Mutating a nanobody against a fungal MYND-type domain protein

The target is a MYND-type domain-containing protein from Agaricomycetidae, possibly a single domain of a longer chain. Its site is largely helical, with hydrophobic and polar side chains interspersed and a loop alongside. Nothing here has been tested at the bench: the structures and all effects on binding are computed predictions.

Target sequence: MGKITDAEEQLKKAVSVRMENGPAYDAAVSVENLGQVHEVKGDLEEARRVRLSHPADIMVCGNYDCPGETFDRSQLLACSGCQSAFYCGRACQVKDWRARHKTFCKKRT

Starting binder, a 126-residue nanobody: QVQLVESGGGLVQAGGSLRLSCAVSGRTSMPTALGWFRQAPGKEREFVAGIRRKSGSTYVADSAKGRFTISRDNAKNSVYLQMDSLKPEDTALYYCAATIFRLRSLLELAGLVLYWGQGTQVTVSS

This is the structural model for those sequences.
Amino acid sequence: MGKITDAEEQLKKAVSVRMENGPAYDAAVSVENLGQVHEVKGDLEEARRVRLSHPADIMVCGNYDCPGETFDRSQLLACSGCQSAFYCGRACQVKDWRARHKTFCKKRT
Amino acid sequence: QVQLVESGGGLVQAGGSLRLSCAVSGRTSMPTALGWFRQAPGKEREFVAGIRRKSGSTYVADSAKGRFTISRDNAKNSVYLQMDSLKPEDTALYYCAATIFRLRSLLELAGLVLYWGQGTQVTVSS
């Protein structure tokens, strides 16, 4: 059994430090990890809010295997079902769906 | 959820070897990284070794470097700790651990473990 609350605390600290000190990629990864905490808790609205929370709209693709670049929010596609996961393109969306996201996704309507 | 089941512990003489296994199962996301921690009686739990599931990149703590090797077999959903040249101070309860989070360094695993195994006892006699 995991300790999601402990991971959440560590990730909040990482977000704070990395947003202040960079690099931008590390900050964006920490924000994405924190979004995953809320997915695990079943709160997709909070996952969306967290993932969109970077002040400069710097994000990472939701696919774990994406090459690790940062993206502006406008470059990303939201999952049409839940609107809470973000991808640089359809190939990454399909890969993450199969590997991870299908377990958490819930339609918003 | 992810379940981790350790095996391979036991009693061994100093200088001997053991191989610990951690079987990973569950219906959710596969872990991004796994590792081994240990806790001796009266001591704090310490990070021993970690591995990234996809790349196979590893970390081994200084106390174990050169003696312990971590590996994985993705086809069997398993992670292993080969322990050679065992010393009495290696005596501890050994836990498999996993995260689903993206780590910039395997050292971050110590603060981001989401799933723990039940532990397997390793006892090294002098």

Numbering is sequential along each chain and follows no antibody scheme. At the outset, the binder's CDR3 lies across the helices, with F101 against target A7, L11, N33, Q36 and V37, and R104 paired with target D26. From CDR1 and CDR2, T32 and K54 meet Y64 and D65 in the target's loop. Each round mutates the current lead, the best binder so far, and is judged against it.

1. R102K, in CDR3, is predicted neither to help nor to hurt binding. Lysine keeps the arginine's contacts with target V29 and Y64 and its backbone hydrogen bond to target N33, while a bond to the target's backbone moves from C61 to Y64. Binder L112 loses touch with target A7. Either long, basic side chain seems to serve, and the starting design remains the lead.

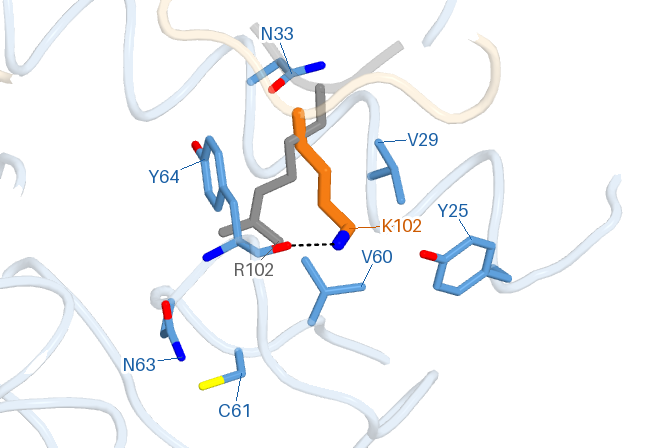
R102K near target V29, N33, C61 and Y64, with the old side chain gray, the new one orange and target residues blue, as in all the close-ups. Here and below, any dashes link polar atoms that lie close in one sampled model; the description keeps to bonds found in a majority of the models.

2. The T32L variant, altered in CDR1, is predicted to engage the target more strongly than the current lead. Both residues rest against target Y64, so no new partner is involved. Leucine probably offers the aromatic ring a better nonpolar surface than the small, partly polar threonine. T32L is carried forward.

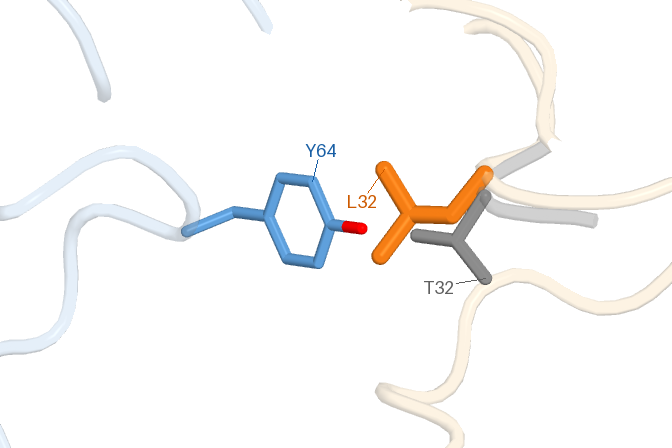
T32L beside target Y64.

3. With L32I, K54S, S55G and R102K together, modelled binding is enhanced. I32 stays against target Y64. In CDR2, S54 hydrogen-bonds to target D65, and the salt bridge once made by K54 passes to binder R53; position 55 has no lasting contact before or after. K102 gives up bonds to the backbone of target C61 and G62 but adds contact with Y25 and V60. Binder S29 also reaches target A99, and target Q36 exchanges its contact with F101 for a hydrogen bond to the I100 backbone. No single mutation can be credited, and all four enter the lead.

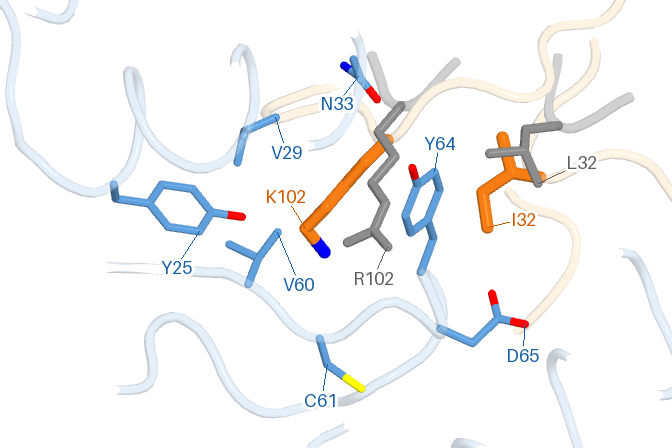
R102K and L32I among target Y25, V29, V60, Y64 and D65.

4. Once T28I, R53H, S54N and R104N are made, binding is expected to fall sharply, and the pose shifts. H53 lies against target Y64 with no salt bridge to D65, which N54 only grazes. N104 keeps target V29 but loses Y25 and the D26 salt bridge, and I28 drops a marginal contact with target A99. Giving up charge pairs with both aspartates is a plausible cause, though the mutations cannot be separated. The lead is unchanged.

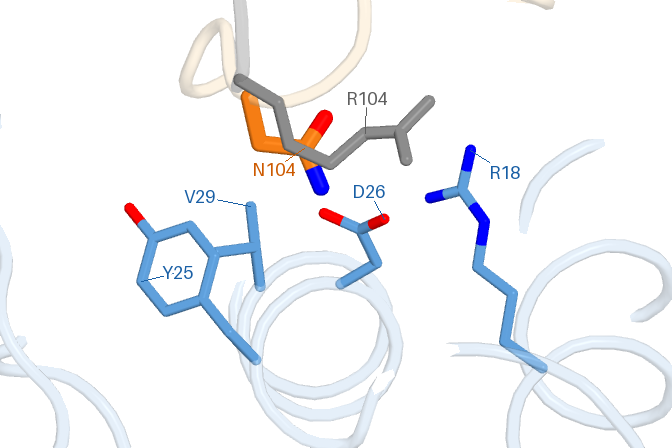
R104N near target R18, Y25, D26 and V29.

5. Incorporating F101M, in CDR3, is predicted to reduce affinity greatly. Phenylalanine spans target A7, L11, N33 and V37, whereas methionine reaches only L11 and N33. A slender, flexible chain apparently cannot fill the space as the broad ring does, so F101 stays.

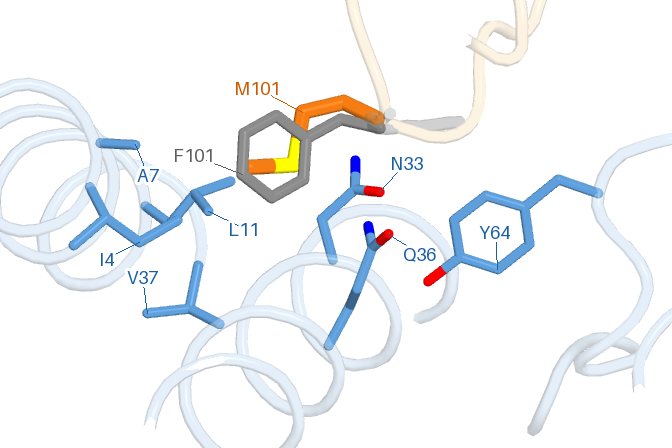
F101M facing target A7, L11, N33 and V37.

6. Introduced into the current lead, F101L produces a large loss in computed binding. Leucine holds target N33 and V37 but lets go of A7 and L11. Binder S54 also loses its bond to target D65, and I100 its hold on target Q36. As with methionine, hydrophobicity without the ring's size and shape seems insufficient, and the mutation is dropped.

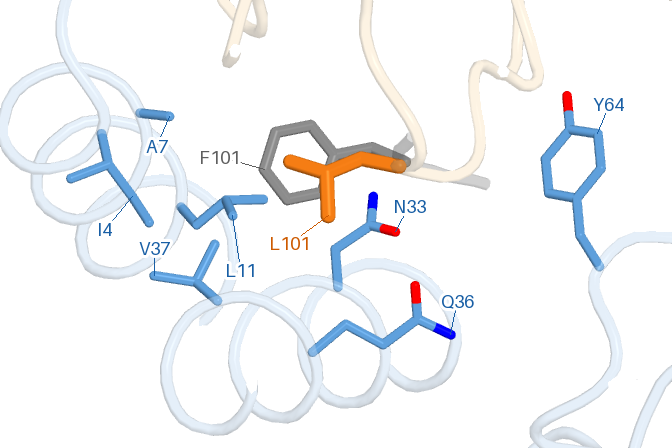
F101L among target A7, L11, N33, Q36 and V37.

7. R53K, in CDR2, is predicted to hurt binding. Arginine lies against target D65 and forms a salt bridge with it, while lysine merely brushes D65 and A99. The charge is the same, so the reach and forked hydrogen-bonding geometry of the guanidinium group probably matter. R53 is kept.

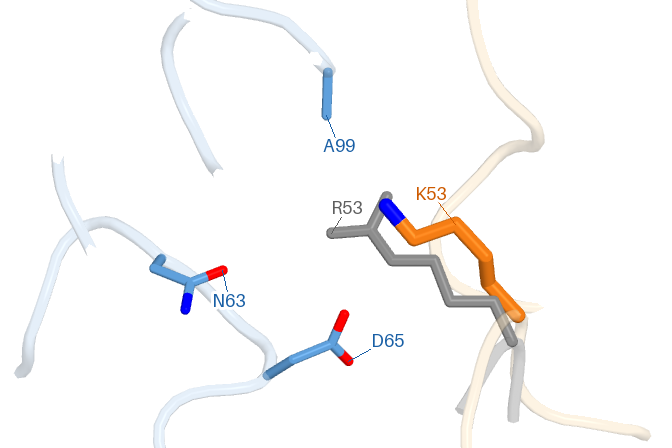
R53K near target N63, D65 and A99.

8. The variant carrying I32L, F101Y, R104N and L112R is predicted to engage the target far less strongly than the current lead. It cannot be placed reliably, so its contacts are unknown. It adds a hydroxyl to the ring at 101, removes the partner of target D26, and puts a charge at 112, which had lightly touched target L11. Any of these could contribute, and none of the four mutations is retained.

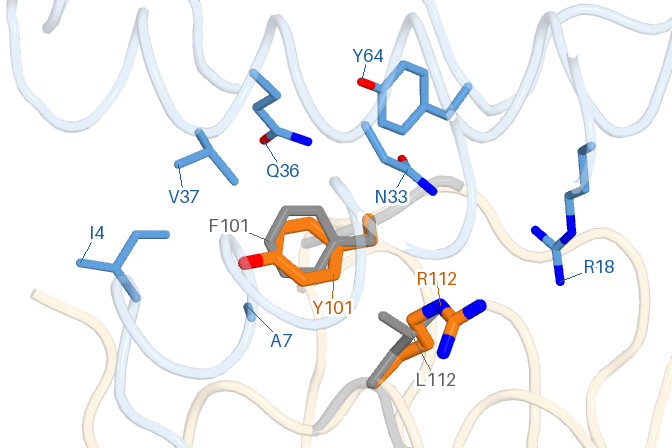
F101Y and L112R laid onto the earlier design's pose, near target A7, R18, N33 and V37.

9. With F101Y, K102L, R104G and V113L, all in CDR3, modelled binding is severely diminished. No dependable binding position emerges. In the lead, K102 and R104 both lie along target Y25 and V29, while V113 only skims target G2. Replacing both basic residues while altering the neighbouring ring may undo the centre of the interface, but the blame cannot be apportioned. The lead stands.

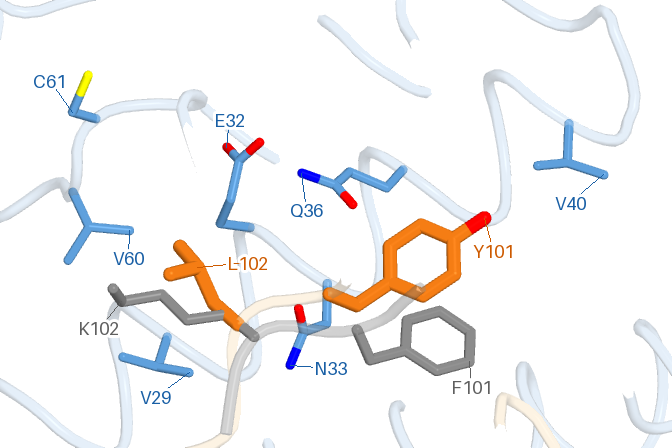
K102L and F101Y near target V29, N33, Q36 and V60.

10. Once L107V is made in CDR3, binding is expected to stay about level. Neither leucine nor valine makes a persistent contact with the target, which is presumably why the smaller side chain changes little. The lead keeps L107.

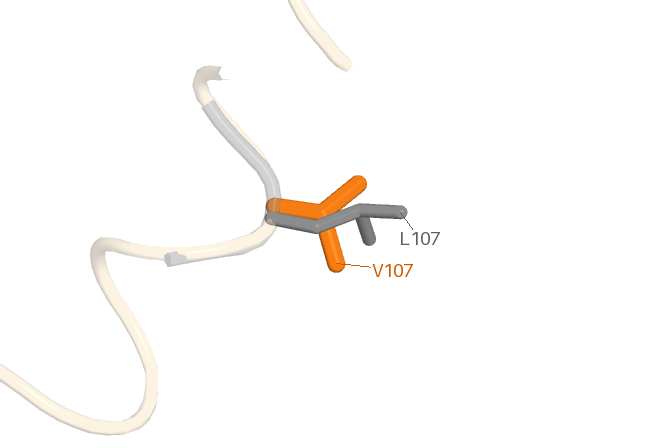
L107V, with no target residue close enough to be drawn.

11. Incorporating F101D is predicted to cut affinity drastically, and the binder's placement becomes uncertain. A short, charged side chain replaces the ring that covered target A7, L11, N33 and V37. It would probably leave this mostly nonpolar patch unfilled and be costly to bury there. F101 remains.

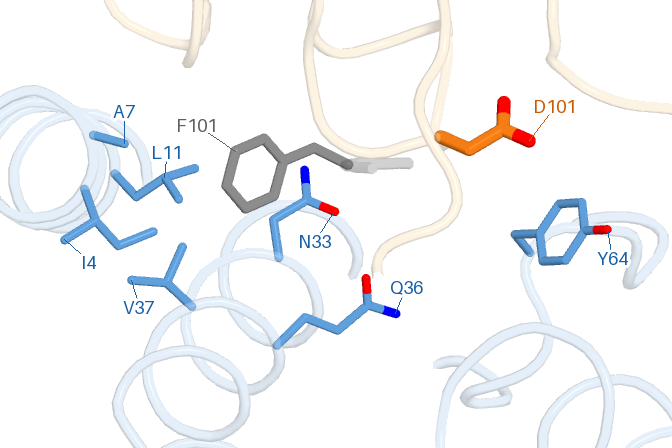
F101D facing target A7, L11, N33 and V37.

12. Introduced together, R27G, R53G, F101Y and G111N produce a large loss in computed binding, with no trustworthy pose to inspect. In the lead, R27 has no stable target contact and G111 just touches target Q10, so the likelier causes are removing the partner of target D65 and altering the ring at 101. Tyrosine is never tried there alone, so its own effect is unresolved. The set is discarded.

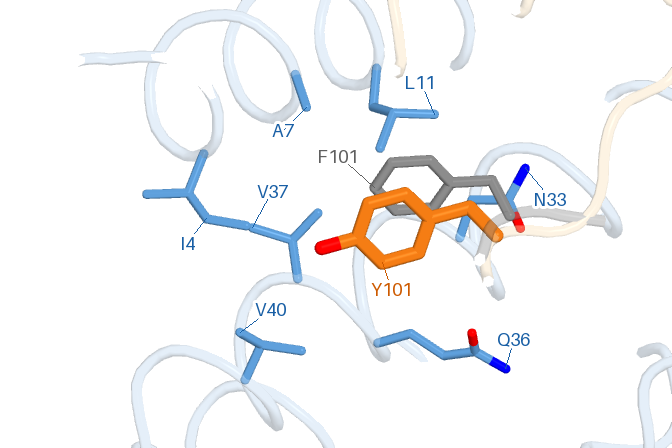
F101Y near target A7, L11, N33, V37 and V40.

13. L114Y, toward the end of CDR3, is predicted to help binding. Tyrosine lies against target K3 and I4, just as leucine does, so the contacts alone do not explain the gain. Its ring may cover the isoleucine and the aliphatic part of the lysine more fully. This variant becomes the lead.

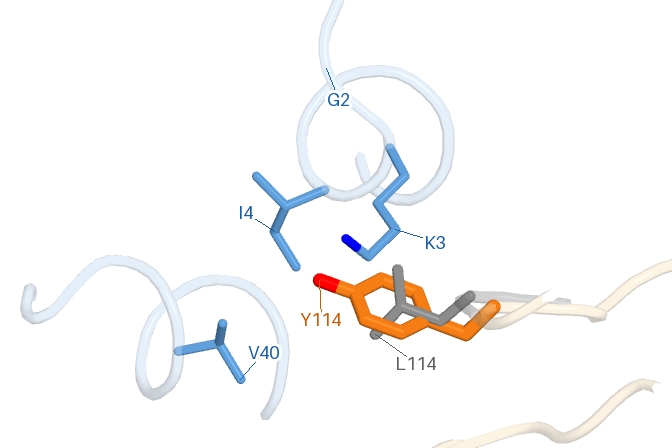
L114Y beside target K3 and I4.

14. The variant combining T28I, I100P, F101V and Y114F is predicted to engage the target much less strongly than the current lead, and no convincing complex is obtained. Proline restricts the backbone at 100, which had hydrogen-bonded to target Q36, and valine is far smaller than the ring at 101. Both are reasonable suspects, while T28I and Y114F cannot be judged in this company. The lead is retained.

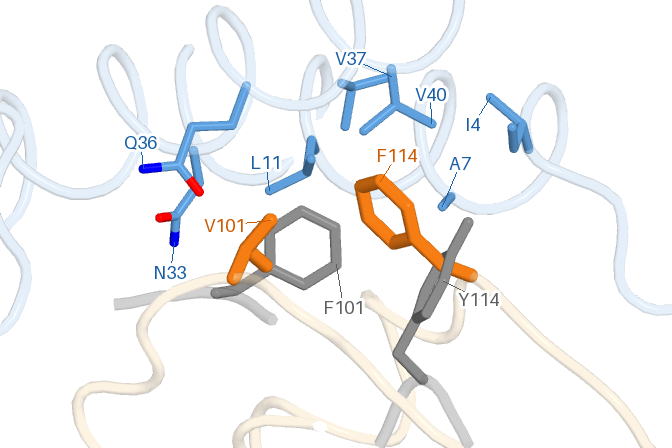
F101V and Y114F near target I4, A7, L11, N33 and V37.

15. With R104Y, modelled binding is diminished. Arginine forms a salt bridge with target D26 and touches Y25 and V29, though it sits near the like charge of target R18. Tyrosine hydrogen-bonds to R18 and stays against Y25 and D26, but loses the salt bridge and V29. Binder S29 also parts from target A99, and K102 from target V60 while gaining a bond to the backbone of Y64. The charge pair seems worth more than relief from the repulsion, and R104 stays.

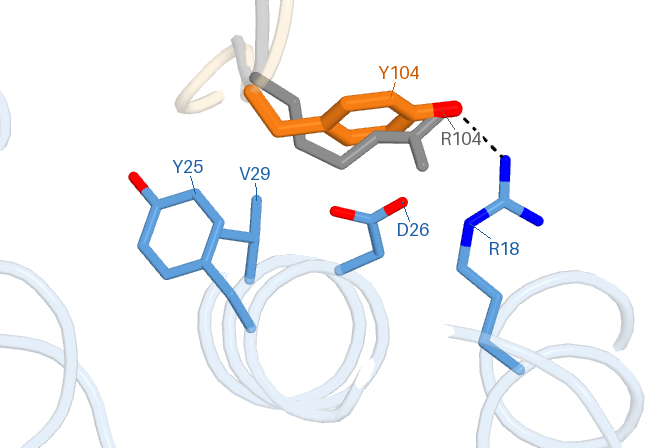
R104Y among target R18, Y25, D26 and V29.

16. Once I100Y is made in CDR3, binding is expected to drop steeply. The backbone hydrogen bond to target Q36 survives, but isoleucine's packing against that residue is lost. The bulkier ring may fit poorly or disturb the loop beside F101, although the contacts only partly account for so large an effect. I100 is kept.

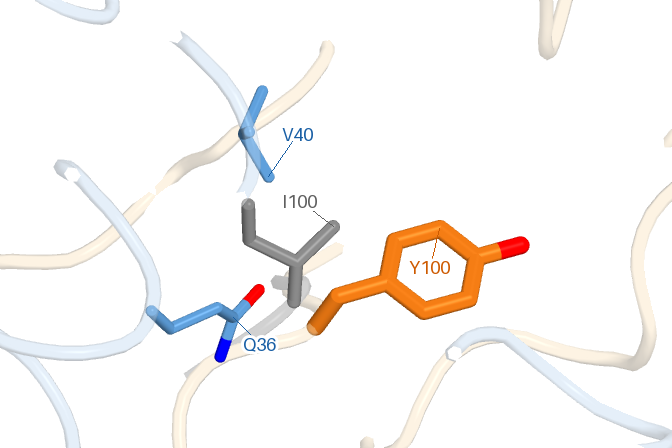
I100Y near target Q36 and V40.

The best design overall is the lead from round 13, which differs from the start by T32I, K54S, S55G, R102K and L114Y. It is predicted to bind far better than the starting nanobody, and its interface is modelled with confidence.

Final sequence: QVQLVESGGGLVQAGGSLRLSCAVSGRTSMPIALGWFRQAPGKEREFVAGIRRSGGSTYVADSAKGRFTISRDNAKNSVYLQMDSLKPEDTALYYCAATIFKLRSLLELAGLVYYWGQGTQVTVSS

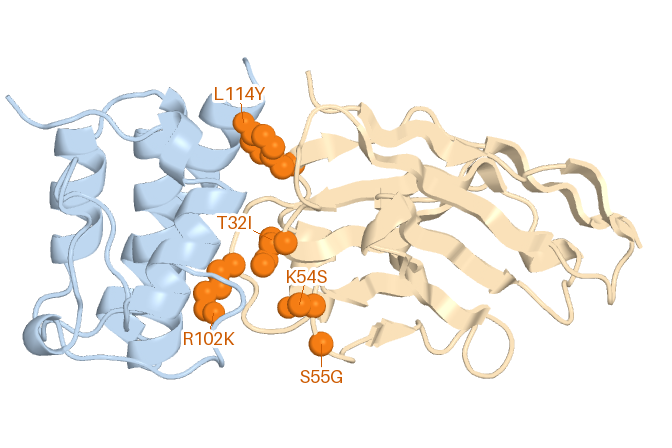
The whole final complex, with the target pale blue, the binder pale orange and the side chains that differ from the start as orange spheres.

For this target, the predictions favor a CDR3 built around phenylalanine at 101, covering target A7, L11, N33 and V37, with isoleucine at 100 against target Q36. They favor arginine at 104 for target D26 and at 53 for target D65, which binder S54 also hydrogen-bonds in the final model. Position 102 accepts lysine or arginine along target V29 and Y64. Leucine or isoleucine at 32 suits target Y64, and tyrosine at 114 suits target K3 and I4, while 107, away from the target, tolerates valine. The changes they disfavor are aliphatic or acidic replacements for F101, tyrosine at 100, and substitutions that break either salt bridge, even a conservative lysine at 53.